# Editing a minibinder against ATP synthase epsilon chain 2

The target is ATP synthase epsilon chain 2 from Ralstonia nicotianae.

Target sequence: MPLLTVDVVTAEERLYQGTAKFVVVPGTEGELGILPGHEPLLTRLRPGTVRVTLENDDEVILFVAGGFAHILPQEVILLADTAVRARDLDEAKAQQARKAAEELLQNSRSKIDYARAQAELAEAVAQLAAIERARRRRR

Starting binder: SYGWRQLLVRLVRTTYYLAKIARTEEHRQYLREAIKLLDKYMDRLEELEELEEEGESEEKIDKVEEELVDLAMQLFETLGKAMKSIAEYAAKQ

Predicted structure:
Amino acid sequence: MPLLTVDVVTAEERLYQGTAKFVVVPGTEGELGILPGHEPLLTRLRPGTVRVTLENDDEVILFVAGGFAHILPQEVILLADTAVRARDLDEAKAQQARKAAEELLQNSRSKIDYARAQAELAEAVAQLAAIERARRRRR
Amino acid sequence: SYGWRQLLVRLVRTTYYLAKIARTEEHRQYLREAIKLLDKYMDRLEELEELEEEGESEEKIDKVEEELVDLAMQLFETLGKAMKSIAEYAAKQ
């Protein structure tokens, strides 16, 4: 069974990290159901619920006030405007397991994520330069 | 407007990676500002896409594109400050 990596963060905290077989997000044009293999998509979120269906069919429910979802074939990231509460049948167990795993990986993950942010920002600067050159040629 | 949308993707992911490692209120303040700027950028991008679909004048399109440049530059600055602040915090640990 193919799975998605799902990560939900805000400026304040990470609300959820895990794997899922299905995710529903509150897109501005309606609910969007995401299965593994979904084409790349960036969408804006409206206030609403995010439902994460785990491989064992348990559900994690999160509330977001808005933000962005970036969808890739094996990954979904959510950058949410404000923190909201997670709810599911086994939320306490799931949070405890995730917290323990996160603590073990924190320092190495921090260096990796910093390098990824640095690379993405450098590419964004280069992308803007390319756009500006194309605009000048249009004129 | 594919290029402008790709730029937004990169900035959203930059913000996402930094949000995962933010530790201080200063880090969080920069990231909240970045998220507000991303919203504004998306508003302008949707406007640009609509103008292009309707075949609007090059002058109207260029005006919106100038606003996107300005927002992108503000995002570069805000995210750069967030990165600098995070790096300085890590060095003190």

All structures and binding outcomes here are computed predictions, untested by experiment.

## 1. L11→I

Binder L11, in helix 1, rests against target A124. Up, down or flat: predicted binding after L11→I?

Flat. I11 only grazes A124, while binder L7 gains contact with target I131, so small adjustments may offset each other. The starting design remains the template, the best design so far and the basis for the next mutant.

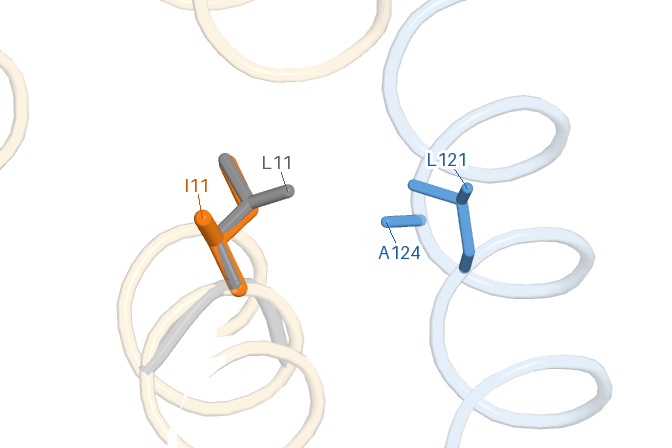
L11→I beside target L121 and A124, with the old side chain grey, the new one orange and target residues blue. Throughout, dashed lines are the polar contacts of just the one model drawn; the description keeps to bonds found in a majority of the models.

## 2. R10→K

Binder R10, in helix 1, forms a salt bridge with target E120 and touches E123 and A124. True or false: R10→K boosts predicted affinity.

False; it stays about level, and the template stands. K10 pairs with target E123 and reaches Q127, while binder R13 takes over the bridge to E120. Keeping the positive charge apparently allows an exchange of partners.

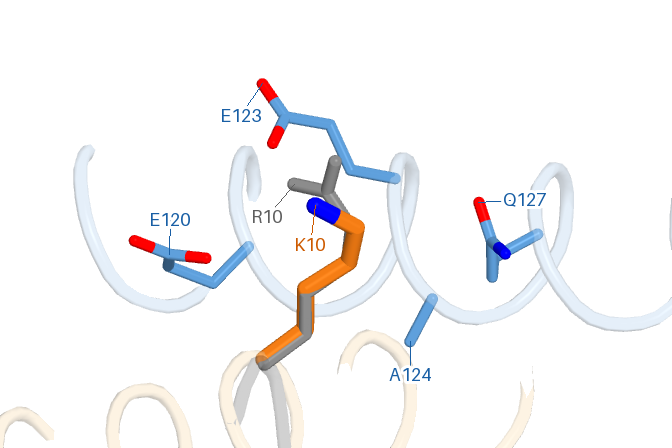
R10→K with target E120, E123, A124 and Q127.

## 3. R23→K

Binder R23 sits in a loop and just brushes target Q106 and S110. How does predicted binding shift, if at all, with R23→K?

It hardly shifts. K23 finds no lasting partner on the target, but arginine probably had little to lose. The template keeps R23.

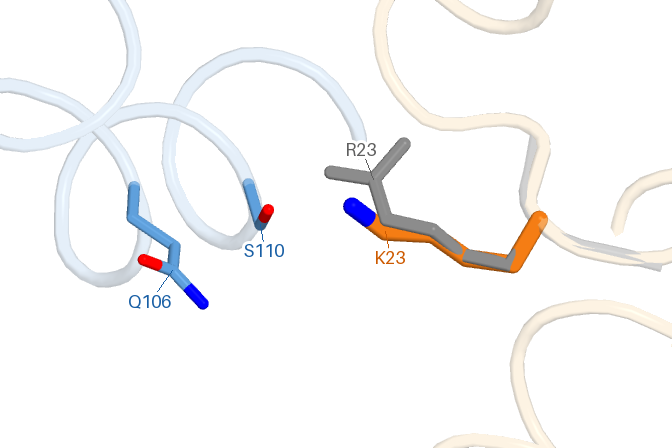
R23→K with target Q106 and S110.

## 4. M83→I

Binder M83, in helix 3, lies against target Y114, A117 and Q118, and its backbone hydrogen-bonds to Y114. Is complex formation favoured or disfavoured by M83→I?

Slightly favoured, in the prediction. I83 still touches Y114 and Q118 but gives up A117 and the hydrogen bond, so the contacts do not explain the gain. This mutant becomes the template.

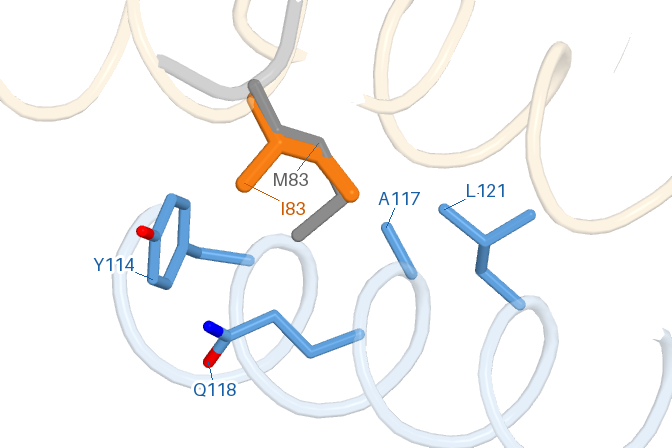
M83→I among target Y114, A117, Q118 and L121.

## 5. R10→K

In the new template, binder R10 bridges to target E120, touches E123 and A124, and hydrogen-bonds to Q127. Is predicted binding preserved with R10→K?

Yes, essentially preserved. K10 again pairs with target E123 and binder R13 with target E120, which may make up for the bonds lost. The edit is not kept.

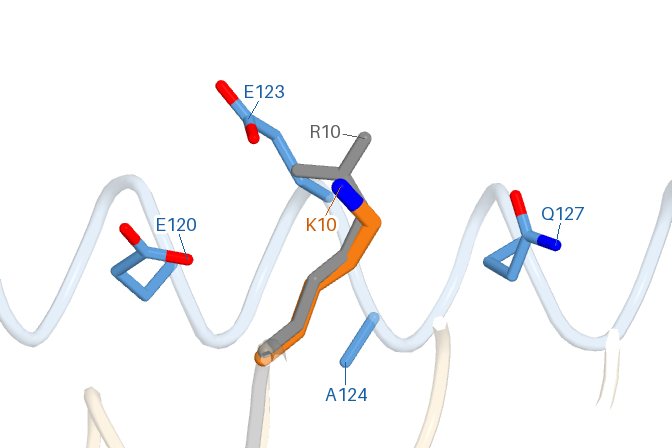
R10→K near target E120, E123, A124 and Q127.

## 6. F76→Q

Binder F76, in helix 3, covers the nonpolar target residues L121, A124, V125 and L128. Does F76→Q send predicted binding up, send it down or leave it flat?

Up. Q76 stays against L121 and V125 and hydrogen-bonds to the backbone of A124, while binder A72 now meets target L128. A slimmer side chain may let the helices settle together, and even a nonpolar patch offers backbone atoms to an amide. The template now carries Q76 and I83.

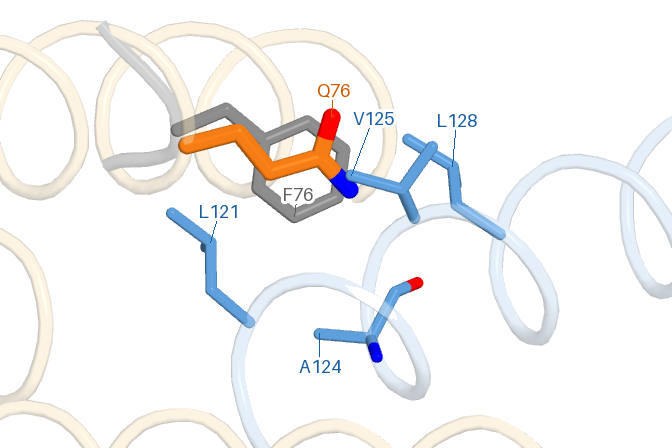
F76→Q against target L121, A124, V125 and L128.

## 7. R10→K

Binder R10 now touches target E123 and A124 without a salt bridge. True or false: R10→K raises predicted affinity in this setting.

False; it stays roughly level. K10 keeps both contacts and adds target Q127, and binder R13 again bridges to target E120. The two basic residues seem interchangeable here, and the template is unchanged.

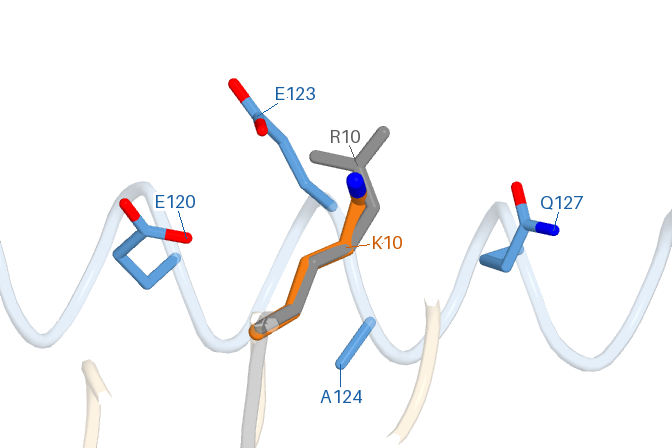
R10→K alongside target E120, E123, A124 and Q127.

## 8. V12→L

Binder V12, in helix 1, nestles against L42, F68 and L79 on the target's strands. Which way, if any, does V12→L shift predicted binding?

Downward. Of those partners, L12 retains only F68. Leucine is also hydrophobic, so the likely problem is a longer side chain fitting poorly into a tight space. The template keeps V12.

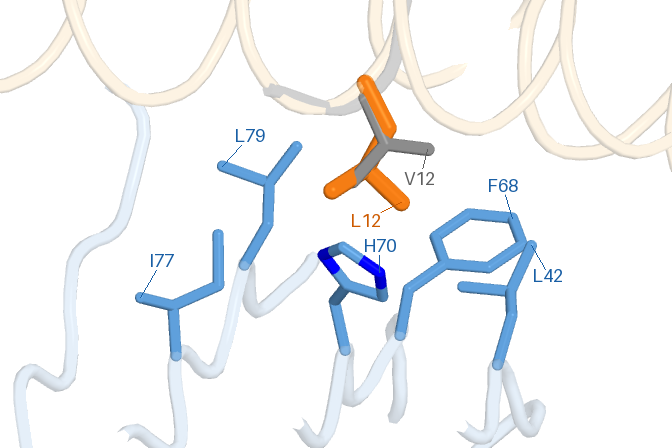
V12→L facing target L42, F68, H70, I77 and L79.

## 9. Y17→Q

Binder Y17, in helix 1, stretches across target D113, R116, A117 and E120. Is complex formation predicted to be favoured or disfavoured by Y17→Q?

Disfavoured. Q17 touches only R116 and A117, and the salt bridge from binder K20 to target D7 disappears. The broad ring probably covers this target helix in a way glutamine cannot. Y17 stays.

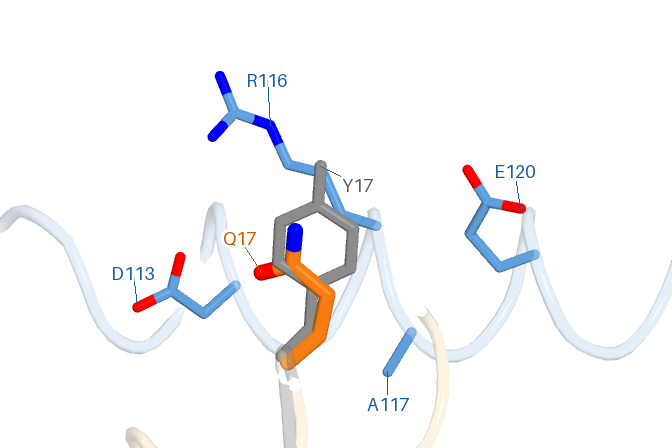
Y17→Q beside target D113, R116, A117 and E120.

## 10. V69→I

Binder V69, in helix 3, leans on target E132. Is modelled binding preserved in the V69→I mutant?

Yes, essentially preserved. I69 also reaches target R135, while binder W4 loses contact with target L128. There seems to be room for the extra carbon but no net benefit, and the template stands.

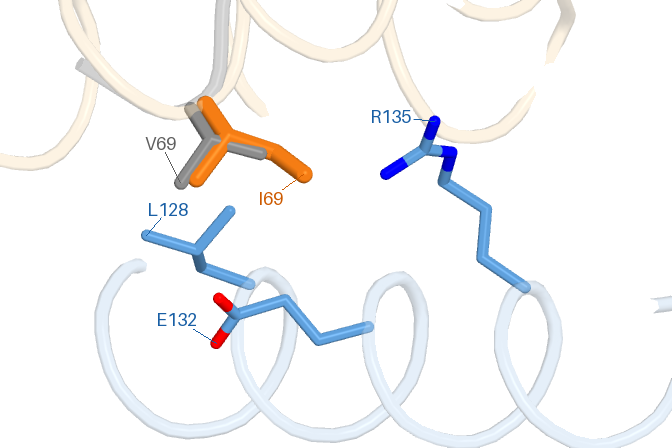
V69→I with target L128, E132 and R135.

## 11. K20→R

Binder K20, in helix 1, forms salt bridges with target D7 and D113, close to the positive target R14. Up, down or flat: predicted binding after K20→R?

Flat. R20 keeps both bridges and gains contact with target R14 and L105, but also approaches target R109. Added packing and added repulsion may cancel. The template keeps K20.

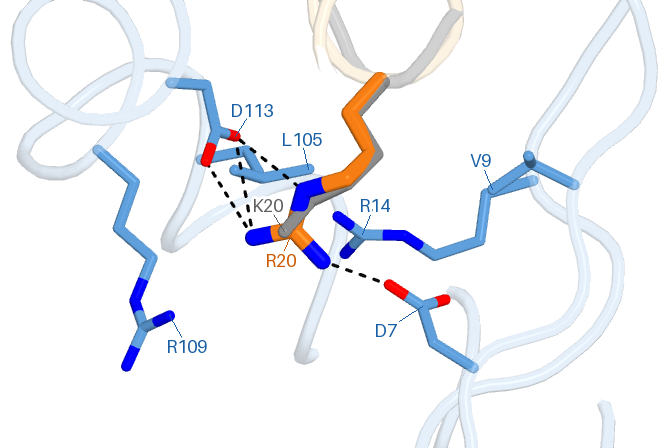
K20→R among target D7, V9, R14, L105, R109 and D113.

## 12. L31→T

Binder L31, in helix 2, touches A11 in a target loop. True or false: L31→T boosts predicted affinity.

False; it probably goes down. T31 still touches A11, so its contacts give no clear explanation. A smaller, polar residue less suited to helices might unsettle the region, where binder A19 loses target V9. The edit is dropped.

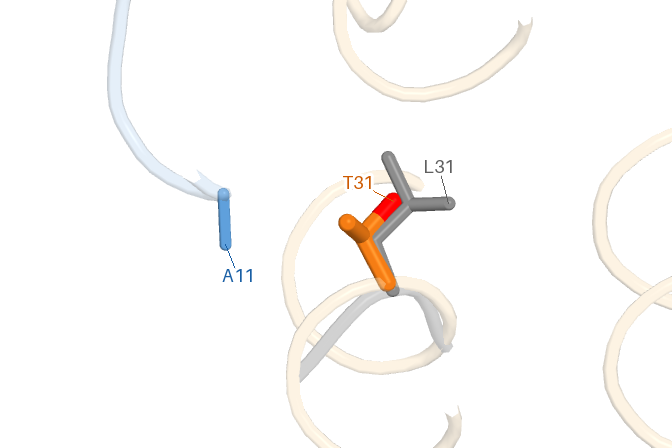
L31→T next to target A11.

## 13. V12→W/T14→L

In helix 1, binder V12 meets target L42, F68 and L79, while binder T14 touches target A117 and hydrogen-bonds to the backbone of L121. How does predicted binding shift, if at all, with V12→W/T14→L?

It shifts sharply downward. W12 spreads onto target H70 and I77, and L14 touches target A117, E120 and L121 without the hydrogen bond. Binder R13 also loses its salt bridge to target E75. The added bulk plausibly displaces neighbouring side chains, though neither edit can be blamed alone. The template is unchanged.

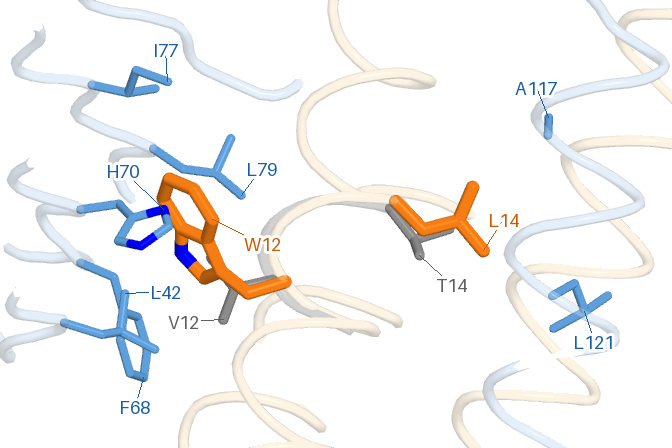
V12→W/T14→L with target L42, F68, H70, I77, L79, A117 and L121.

## 14. A19→L

Binder A19, in helix 1, sits against target V9. Does A19→L favour or disfavour the modelled complex?

It disfavours it. L19 reaches target T10, A11 and L79 as well, but binder R28 loses its hydrogen bond to the backbone of target E12. Leucine may push this target loop away, so touching more residues need not mean a better fit. A19 stays.

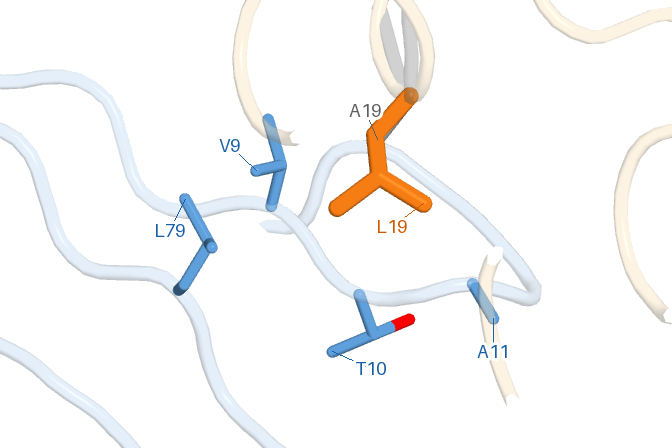
A19→L against target V9, T10, A11 and L79.

## 15. D39→I

Binder D39, in helix 2, holds target R44 through a salt bridge and a backbone hydrogen bond, but lies near the negative target D81. Is predicted binding preserved with D39→I?

Yes, essentially preserved. I39 rests on target F68, and the bonds to R44 are lost, as is the bridge from binder E46. New nonpolar contact and relief from repulsion may balance those losses. The template stands.

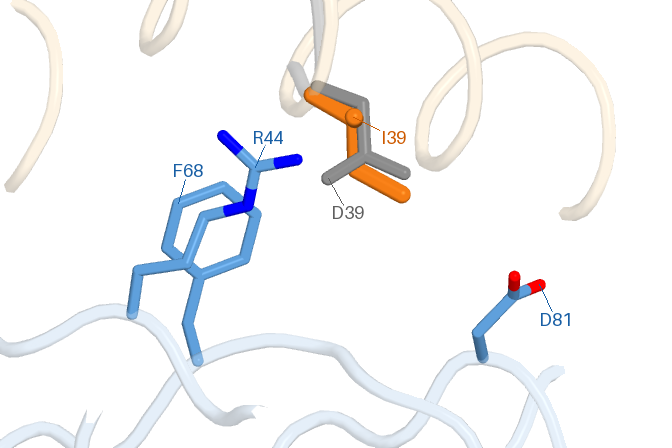
D39→I near target R44, F68 and D81.

## 16. T14→I

Binder T14, in helix 1, contacts target A117 and hydrogen-bonds to the backbone of L121. Up, down or flat: computed binding after T14→I?

Probably down. I14 touches target A117, E120 and L121 but has no hydroxyl for the hydrogen bond, and binder R13 and Y17 lose their packing against E120. As with leucine here, extra bulk seems a poor substitute for a small polar group. T14 stays.

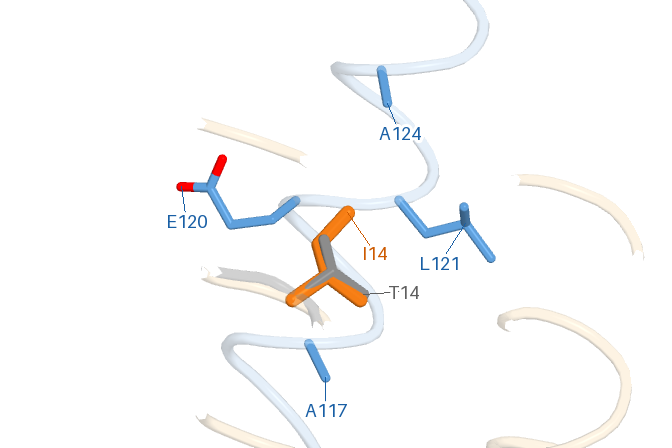
T14→I beside target A117, E120, L121 and A124.

## 17. R23→N

In this template, the binder's loop residue R23 only skims target S110. True or false: R23→N increases predicted affinity.

False; it stays about level. Like lysine, N23 makes no persistent target contact, suggesting that this position and its charge contribute little. The edit is not carried forward.

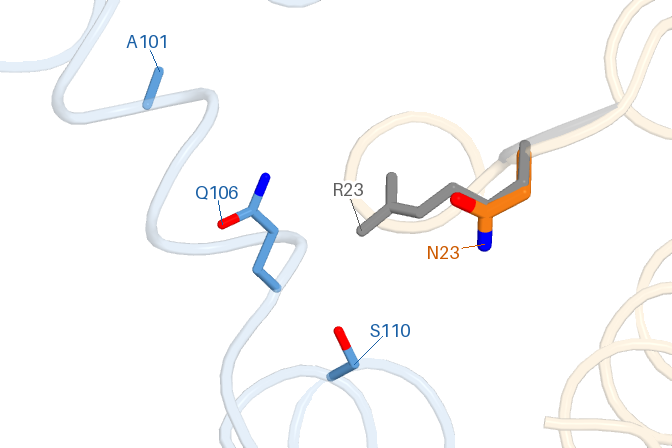
R23→N with target A101, Q106 and S110.

## 18. D39→H/E66→D

Binder D39, in helix 2, pairs with target R44 beside the like-charged D81. Binder E66, in helix 3, scarcely reaches target R135 and R139. How does D39→H/E66→D shift predicted binding, if at all?

It shifts upward. H39 hydrogen-bonds to both R44 and D81 and lies against target F68, while D66 forms a salt bridge with R135. Histidine may relieve the repulsion while keeping the polar link that isoleucine gives up. Neither edit is tried alone, so the credit belongs to the pair. This mutant becomes the template.

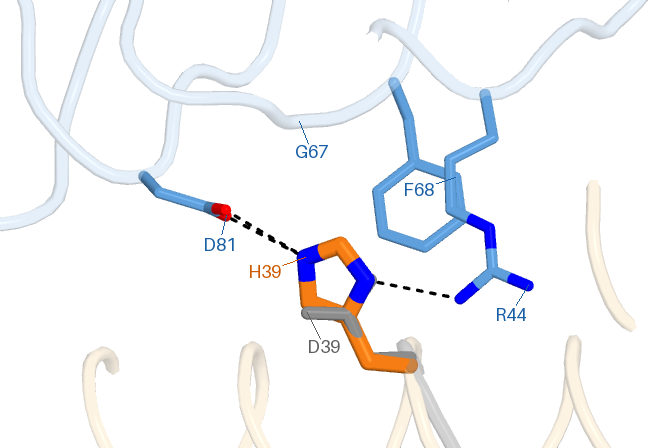
D39→H among target R44, G67, F68 and D81.

## 19. R5→L

Binder R5, in helix 1, hydrogen-bonds to the backbone of target L42. Is predicted binding preserved in the R5→L mutant?

Yes, essentially preserved. L5 replaces the hydrogen bond with nonpolar contact on L42, apparently an even trade. The template keeps R5.

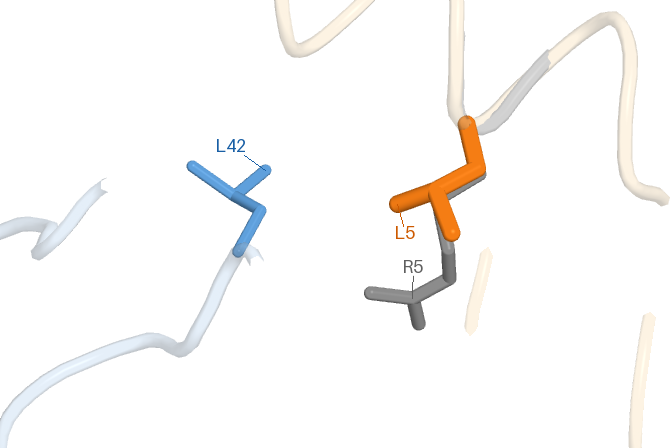
R5→L next to target L42.

## The best design

The best design is mutant 18, which carries D39→H/E66→D/F76→Q/M83→I. It is predicted to bind far better than the start, and its interface is modelled with confidence.

Final binder: SYGWRQLLVRLVRTTYYLAKIARTEEHRQYLREAIKLLHKYMDRLEELEELEEEGESEEKIDKVEDELVDLAMQLQETLGKAIKSIAEYAAKQ

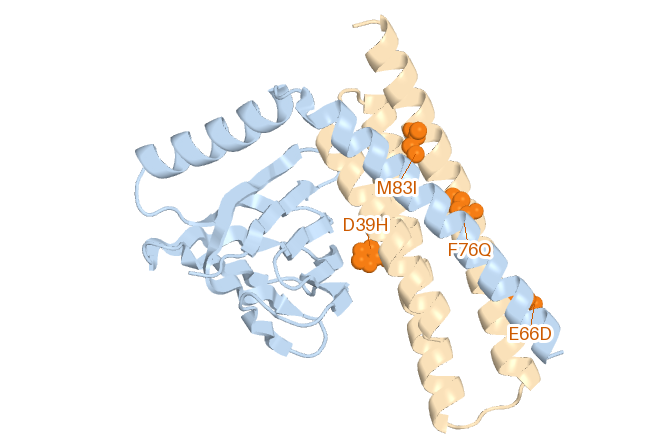
The whole final complex, with the target pale blue, the binder pale orange and side chains that differ from the start as orange spheres.

## What this target wants from a binder

The predictions favour a closely fitted helix 1, meeting the target's strands on one side and its long helix on the other. That means compact nonpolar residues at binder positions 12 and 19, a broad aromatic ring at 17 and probably a small hydrogen-bonding side chain at 14. A positive residue at 20 pairs with target D7 and D113, and binder R13 pairs with target E75.

In helices 2 and 3, the predictions favour glutamine over phenylalanine at binder position 76, although its hydrogen bond to target A124 is absent from the final model. Isoleucine at 83, against target Y114 and Q118, helps slightly. Histidine at 39, linking target R44 and D81, and aspartate at 66, facing target R135, are favoured together. Leucine at 31 is probably worth keeping.

Binder positions 5, 10, 11, 23 and 69 tolerate the edits tried but gain nothing from them. What the predictions discourage is enlarging the small, closely fitted residues at 12, 19 and probably 14, or trading the ring at 17 for glutamine.